Substitutions in a minibinder directed at a COQ10 START domain protein

The target is the coenzyme Q-binding protein COQ10 START domain-containing protein from an unclassified Sphingopyxis.

Target sequence: MATDAPHWTLDKPSARALFGKSVLVNRPRTDLFAAWKVERFPEFMENVVAVEPLGGGTARWTIKGPMGREVHLVNSITESIENETISWQSEPESEIANSGEVRFADAPAGRGTYVTLILAYDPPAGKLGRLGAKLLQREPEVQARRDLHRFKQLMETGEVTSNASPSARKSESPVEPHI

Starting binder sequence: SIIIIRLPPISPFTLIMLVILLFENDDDEDEYEFVLDIDEGNNEYILTAKRGGEVVLVVIVDDDDDDDDDD

Predicted starting complex, target first:
């Protein structure tokens, strides 16, 4: 069911920003693919408060931004190739238009799996100019890098050492949650 | 030690996959990242790839010929 168009491109290429990150995870790609599912995203995605399935591969995301503000997205899976690729794109009601893909590829010599996360999103209008567009790109890129490293830690060790995620938070140090 | 190349028009997806395959076949790479910027003013897109926080590859691709903005 692959289309001719790339999984994450939009019909407006002049507004699209693309970022990709790949990390080597010392686990089989079958395990990693099975773990990349919406029910588990709060375990490793730092700011994901909740993911609510809506049916048909569509889910509503609640994401905690800086200063505790919630952001709501509705994303739908557009392609899922077992043990290889999961692609998605945002529905129009999402507060941030986005699409993306995660790719799982065996690394040579049994070193594990390259997990590659690709994000495409429409930054705010081109009125910001090139510098302003790059600044807006940094926030999703920083978050994707952190989340991919947290996924690597979770899969390799069973634990995540950095916890801004609500699902990982424990109330043992009750005073100041990290911001 | 930055490699800079310019390619004929190819889709952003094709460029991204070529770069992914390049790095996946380079042994000893544990991680890398890239950004693709679309430069509306120059009718180009530019992929910048990093390893260890340093830029190692820049690929410049002319956009489609819809805009008639040739070099």
């Amino acid at each position: 069911m692959a289309t001719d168009a790339p999984h994450w491109t939009l019909d407006k290429p002049s507004a699209r920003a693309l970022f990709g990150k790949s990390v080597l995870v010392n686990r089989p790609r079958t395990d990693l693919f099975a773990a990349w599912k919406v029910e588990r995203f709060p375990e490793f995605m730092e700011n994901v408060v909740a993911v609510e399935p809506l049916g048909g591969g569509t889910a509503r995301w609640t994401i905690k931004g800086p200063m505790g503000r919630e952001v709501h997205l509705v994303n739908s899976i557009t392609e899922s190739i077992e043990n290889e690729t999961i692609s998605w794109q945002s529905e129009p009601e999402s507060e941030i238009a986005n699409s993306g893909e995660v790719r799982f590829a065996d690394a040579p010599a049994g070193r594990g799996t390259y997990v590659t996360l690709i994000l495409a999103y429409d930054p705010p209008a081109g009125k910001l100019g090139r510098l302003g567009a790059k600044l807006l790109q940094r926030e999703p890129e920083v978050q994707a890098r952190r989340d991919l490293h947290r996924f690597k830690q979770l899969m390799e060790t069973g634990e995540v050492t950095s916890n801004a995620s609500p699902s990982a938070r424990k109330s043992e140090s009750p005073v100041e949650p990290h911001i | 030690s930055i490699i800079i190349i310019r390619l004929p028009p190819i889709s952003p997806f094709t460029l991204i996959m070529l770069v992914i395959l390049l790095f996946e076949n380079d042994d000893d790479e544990d991680e890398y990242e890239f950004v693709l910027d679309i430069d509306e003013g120059n009718n180009e897109y530019i992929l910048t790839a990093k390893r260890g926080g340093e830029v190692v590859l820049v690929v410049i691709v002319d956009d489609d010929d819809d805009d008639d903005d040739d070099d």

All structures and binding outcomes described here are computational predictions, and none has been tested by experiment.

Our model suggests that Pro12Ile+Glu31Pro greatly hinders recognition of the target. In the starting binder, Pro12 lies in the first helix without a steady contact. Glu31, in the second strand, forms a salt bridge with target Lys21, hydrogen-bonds to His149 and packs against Val23. The mutant has no reliable bound structure. Proline removes the charge and can distort a strand, making it the likelier cause, although the substitutions are not tested separately. The starting design remains the parent sequence.

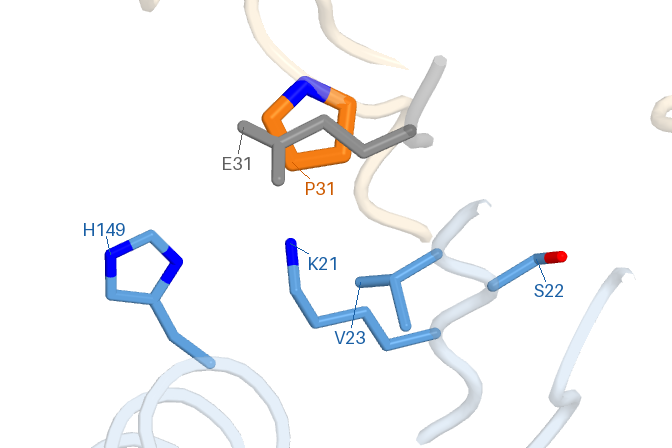
Glu31Pro near target Lys21, Ser22, Val23 and His149, with the old side chain in gray, the new one in orange and target residues in blue. Only one of the repeated predictions is pictured each time, with dashes for its possible hydrogen bonds; the description keeps to bonds found in a majority of the models.

Benchmarked against the parent sequence, Asp28Glu+Tyr32Phe ranks higher for predicted binding. Binder Asp28, in the loop before the second strand, only grazes target Arg111, and Glu28 finds no steady partner. Phe32, like the tyrosine it replaces, packs on target Ser22 and pairs with its backbone. The hydroxyl therefore appears dispensable, but the contacts do not explain the gain. Both substitutions are carried forward.

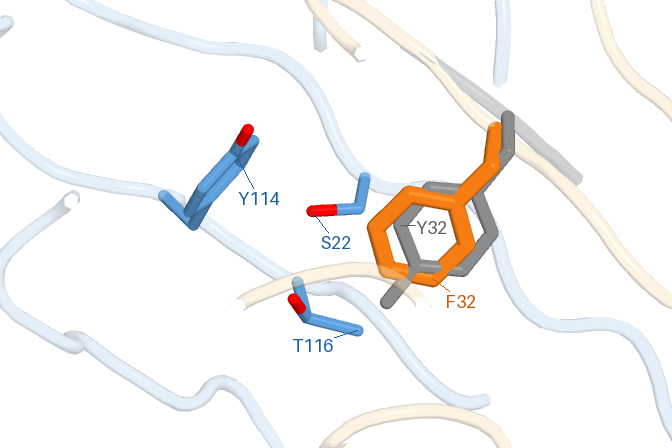
Tyr32Phe beside target Ser22, Tyr114 and Thr116.

Under Glu31His+Asp37Lys, predicted binding is impaired. Binder His31 still hydrogen-bonds to target Lys21, but loses the salt bridge and the bond to His149. The preceding loop also loses its bonds to target Leu24 and Tyr114 and a salt bridge to Arg111. Binder position 37 scarcely reaches the target with either side chain, so the missing carboxylate at 31 is the more plausible explanation. The parent sequence is retained.

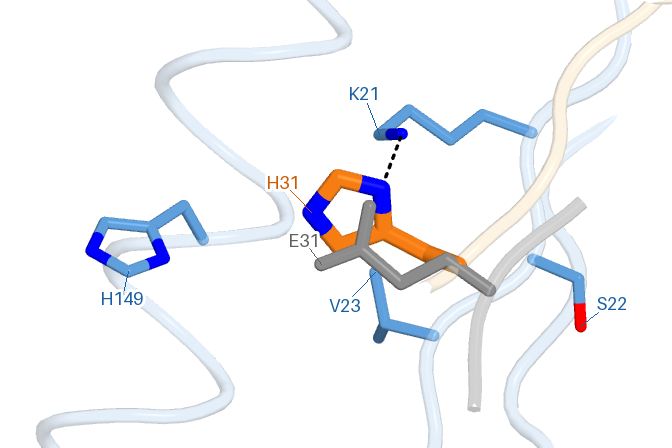
Glu31His among target Lys21, Ser22, Val23 and His149.

Were the binder to take on Asp30Ser+Glu31Leu+Leu36Phe+Glu40Lys, the expected result would be a large loss of binding. No credible complex emerges. The substitutions remove the salt bridges from binder Asp30 to target Arg111 and from Glu31 to Lys21, enlarge the side chain resting on target Leu18, and put a positive charge where Glu40 meets target Arg16. Reduced charge complementarity probably contributes, but no single substitution can be blamed, and none is kept.

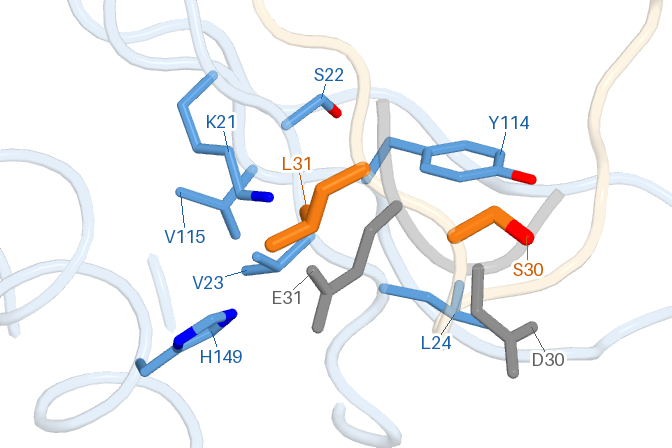
Glu31Leu and Asp30Ser laid onto the parent's pose, near target Lys21, Val23, Leu24 and His149.

For Pro12Trp+Glu33Gln, the prediction is that binding deteriorates sharply. Binder Glu33 packs on target Phe19 and forms salt bridges with both Lys21 and Arg145, whereas the mutant cannot be placed with confidence. Glutamine keeps the shape but lacks the charge, which suggests that the charge matters. However, tryptophan could also disturb the helix at the marginally contacting Pro12, a position altered in an earlier unfavorable mutant. The parent sequence stands.

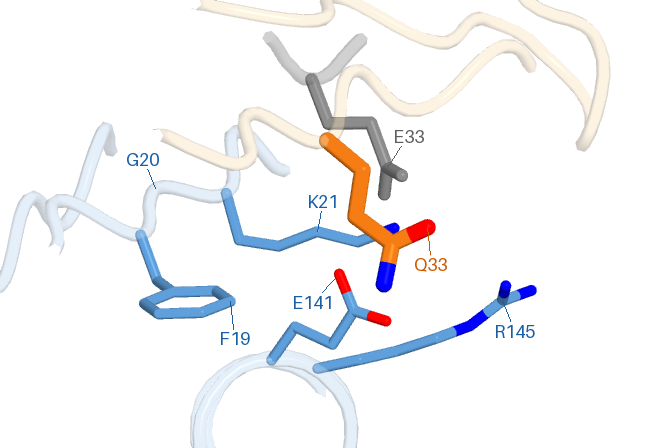
Glu33Gln near target Phe19, Lys21 and Arg145.

With Ile16Met+Glu24Thr, the modelled complex seems about as tightly bound as before. The pose shifts, and binder position 16 in the first helix moves its packing from target Leu18 to Ile118. Further along the helix, Thr24 keeps contact with target Tyr114 but gives up the salt bridge to Arg103. That bridge appears inessential, unless the new packing compensates for it. Neither substitution is adopted.

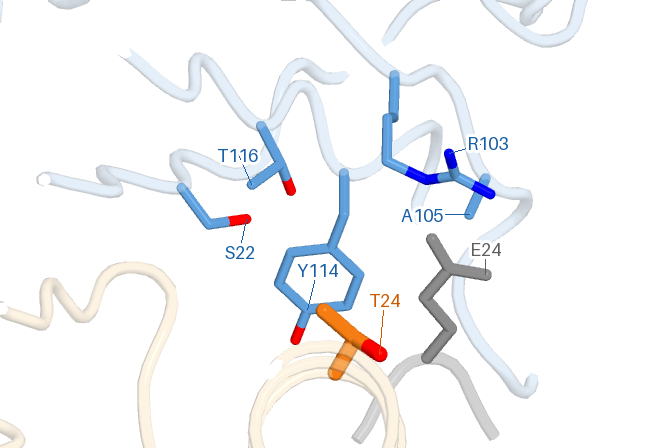
Glu24Thr near target Arg103, Tyr114 and Thr116.

The model suggests that Phe13Arg+Met17Glu enhances recognition of the target. Binder Phe13 has no steady contact in the parent sequence, while Arg13 packs on target Leu10 and forms salt bridges with Asp11 and Glu101. One helical turn away, Glu17 replaces methionine's packing on target Arg103 with a salt bridge. Binder Phe34 also gains contact with target Ile118, although Glu29 loses a backbone bond to Tyr114. Matching the mixed charges of this patch plausibly accounts for the gain, and the pair enters the parent sequence together.

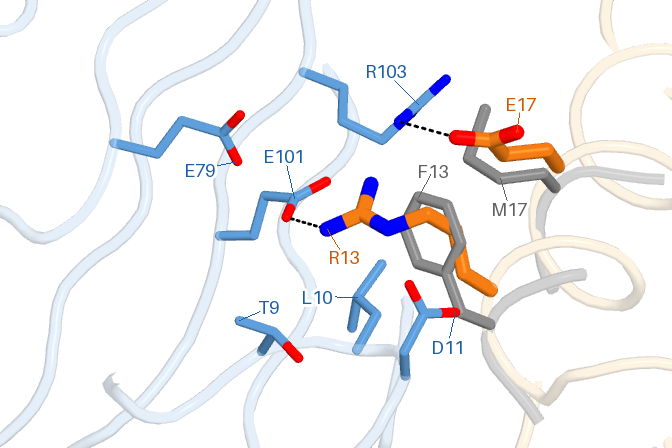
Phe13Arg and Met17Glu near target Leu10, Asp11, Glu101 and Arg103.

Compared with this parent sequence, Ile16Trp+Asp30Phe+Val35Phe+Ile38Glu ranks lower for predicted binding. Binder Trp16 adds packing on target Leu10, Arg103 and Ile118, and Val35Phe remains peripheral. Glu38 gains a salt bridge to target Arg16 but loses the backbone pairing there. The strand also slips out of register: binder Phe30 takes over target Ser22 from Phe32, and Glu28 pairs with target Leu24 in place of Asp30, whose salt bridge to Arg111 is gone. The new contacts apparently do not repay this rearrangement, and the mutant is set aside.

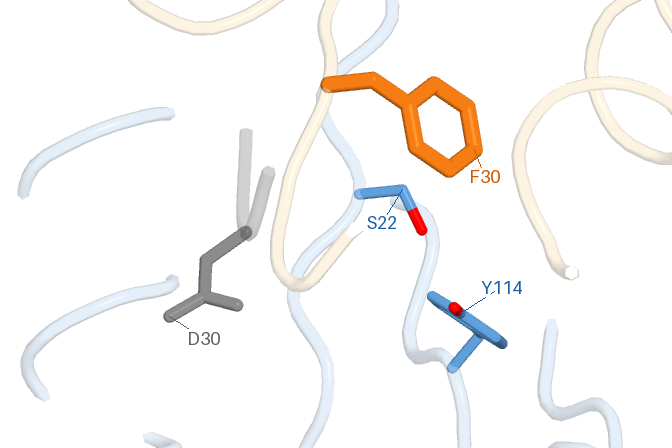
Asp30Phe beside target Ser22 and Tyr114, with the old binder laid onto the new pose.

Under Asp27Pro+Leu36Val, predicted binding is essentially preserved. Binder loop position 27 only brushes target Arg111 as either residue. Val36 retains both the backbone pairing and the packing with target Leu18, which binder Ile38 now contacts as well. A smaller hydrophobic side chain that suits a strand thus seems sufficient at 36. The parent sequence is unchanged.

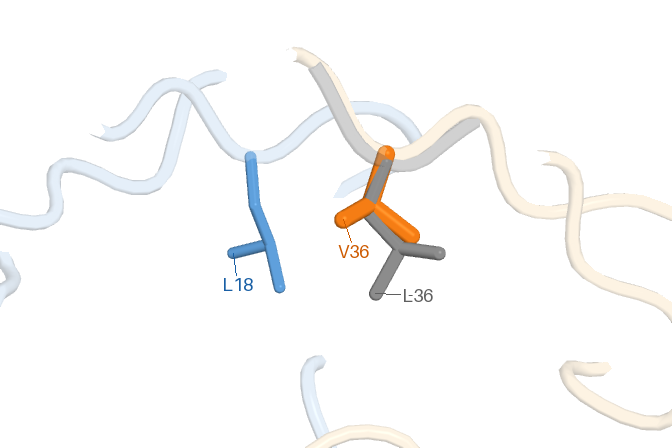
Leu36Val against target Leu18.

If the binder took on Glu24Lys+Leu36Asp, a severe loss of binding would be expected. The prediction gives no dependable pose. Aspartate at binder position 36 would set a charge against hydrophobic target Leu18, where leucine and valine are both accommodated. Lys24, replacing a residue that packs on target Tyr114, might also be repelled by nearby Arg103. Either could be responsible, and both are discarded.

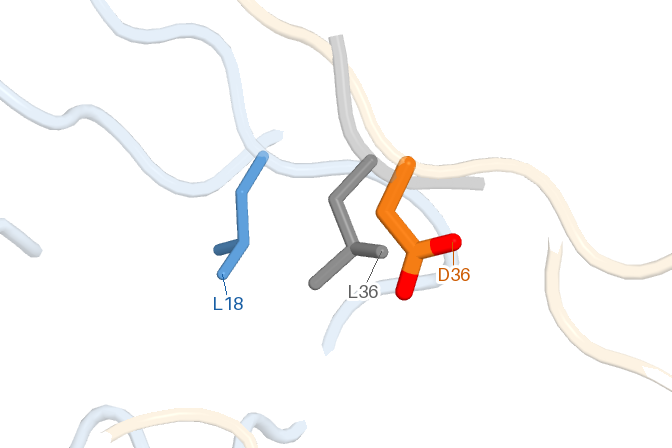
Leu36Asp laid onto the parent's pose, beside target Leu18.

For Glu17Asn+Ile20Leu+Glu24Met+Glu29Ile, the computed outcome is that binding improves. In the binder helix, Asn17 trades the salt bridge to target Arg103 for a hydrogen bond, Leu20 keeps the packing on Arg103 and Thr116, and Met24 stays on Tyr114. In the loop, Ile29 makes backbone hydrogen bonds to target Arg111 and Tyr114, and Asp27 now engages Arg111, while the strand's Glu31 loses some packing on target Lys21. A better seated loop and a less polar neighbor for Tyr114 may explain the gain, although credit cannot be divided. All four substitutions are carried forward.

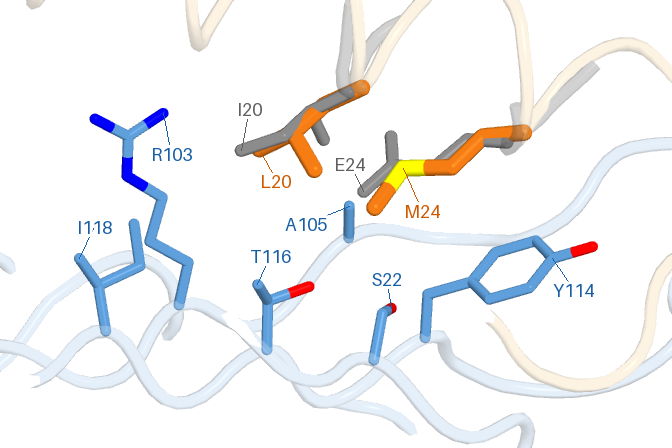
Glu24Met and Ile20Leu near target Arg103, Tyr114 and Thr116.

With Met24Ser+Phe32Ser, the modelled complex seems far more loosely bound. Binder Ser24 still touches target Tyr114, and Ser32 keeps its backbone pairing with target Ser22. However, the phenyl ring's packing on both target residues disappears, as does that of binder Leu20 on Arg103 and Asp27 on Arg111. Since a small polar threonine was tolerated at 24, losing the ring is the likelier cause. The parent sequence is kept.

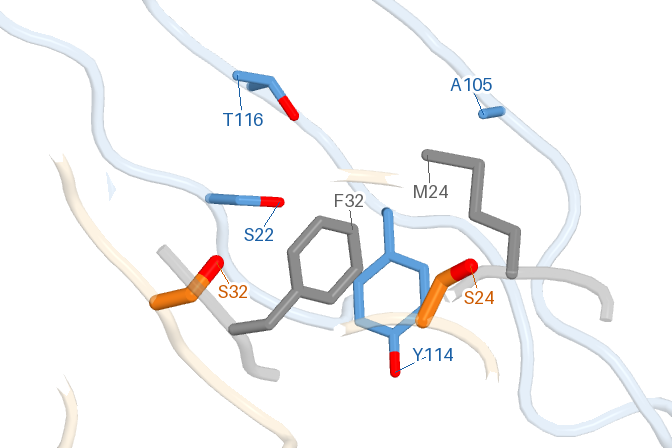
Phe32Ser and Met24Ser near target Ser22 and Tyr114.

Our model suggests that Phe32Asn+Glu33Ser+Ile38Leu+Glu40Gln strongly hinders recognition of the target. Binder Asn32 holds the backbone pairing without the ring's packing, and Ser33 loses the salt bridges to target Lys21 and Arg145. Leu38 stays paired with target Arg16, while Gln40 loses contact with Ala15. The pose shifts and binder Glu31 picks up Arg145, but the loop loses bonds to target Arg111 and Tyr114. This result fits the earlier losses involving positions 32 and 33 without isolating either, and the mutant is dropped.

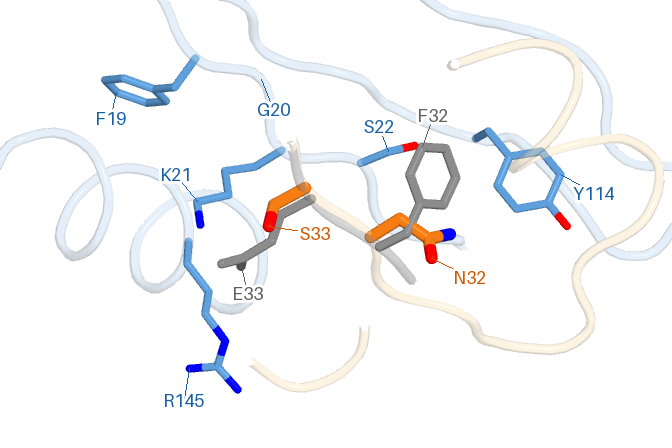
Glu33Ser and Phe32Asn near target Phe19, Lys21, Ser22, Tyr114 and Arg145.

Set against the parent sequence, Phe32Glu+Phe34Gln+Leu36Tyr+Ile38Tyr ranks much lower for predicted binding. No trustworthy bound arrangement is found. These alternating positions share one face of the binder strand and pair with target Ser22, Gly20, Leu18 and Arg16, respectively. Polar replacements for both phenylalanines probably strip away the packing on target Tyr114 and Ile118, and the larger tyrosines may fit poorly. None is retained.

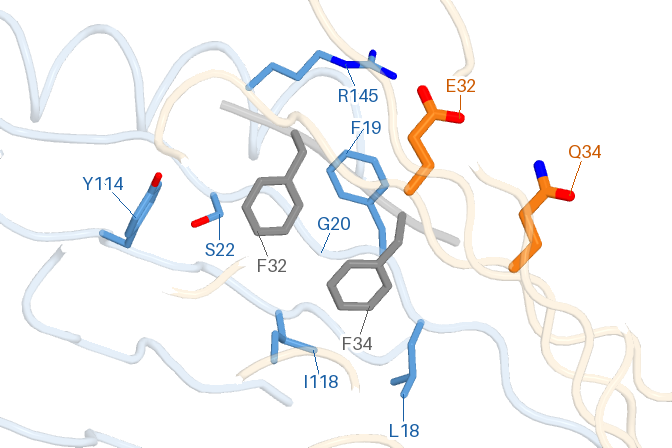
Phe34Gln and Phe32Glu laid onto the parent's pose, near target Gly20, Ser22, Tyr114 and Ile118.

Under Asp27Pro+Asp37Tyr, predicted binding stays about the same. Binder Pro27 keeps the backbone hydrogen bond to target Arg111 but loses the packing. Tyr37 reaches target Leu135, whereas aspartate only skims Arg16 and Ala17. These changes may be minor or may offset each other, and the parent sequence remains.

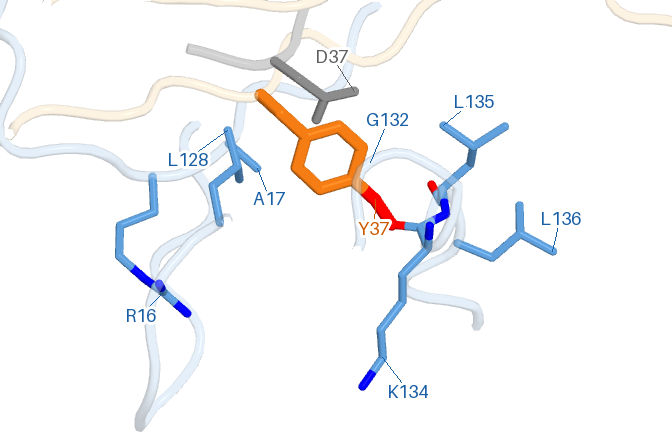
Asp37Tyr near target Arg16, Ala17 and Leu135.

The best design overall carries Phe13Arg+Met17Asn+Ile20Leu+Glu24Met+Asp28Glu+Glu29Ile+Tyr32Phe. It has a confidently modelled interface and ranks far above the starting binder for predicted binding.

Final binder sequence: SIIIIRLPPISPRTLINLVLLLFMNDDEIDEFEFVLDIDEGNNEYILTAKRGGEVVLVVIVDDDDDDDDDD

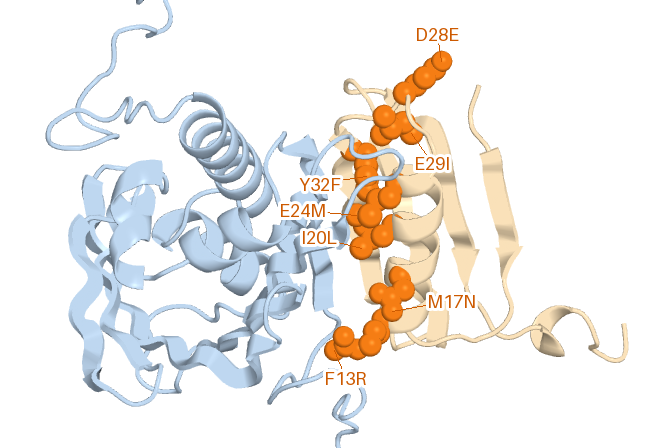
The final complex, with the target in pale blue, the binder in pale orange and side chains that differ from the start as orange spheres.

The predictions favor a binder that pairs a strand with the target's own, with binder positions 30, 32, 34, 36 and 38 opposite target Leu24, Ser22, Gly20, Leu18 and Arg16. The packing face does best with phenylalanine at 32 and 34, leucine or valine at 36, and isoleucine at 38. Acidic side chains are favored alongside it: Asp30 for target Arg111, Glu31 for Lys21 and His149, and Glu33 for Lys21 and Arg145.

On the binder helix, the favored combination is hydrophobic Leu20 and Met24 over target Thr116 and Tyr114, with a polar partner for target Arg103 at 17. Arg13 is a less certain preference, because in the final model it lacks its earlier salt bridges and lies near the like charge of Arg103. The loop contributes backbone bonds to target Arg111 and Tyr114, and binder positions 27 and 37 appear tolerant. Although every mutant combines several substitutions, the predictions argue against removing the acids at 30, 31 and 33, putting proline at 31, replacing the rings at 32 and 34 with nonaromatic polar residues, or placing a charge against target Leu18.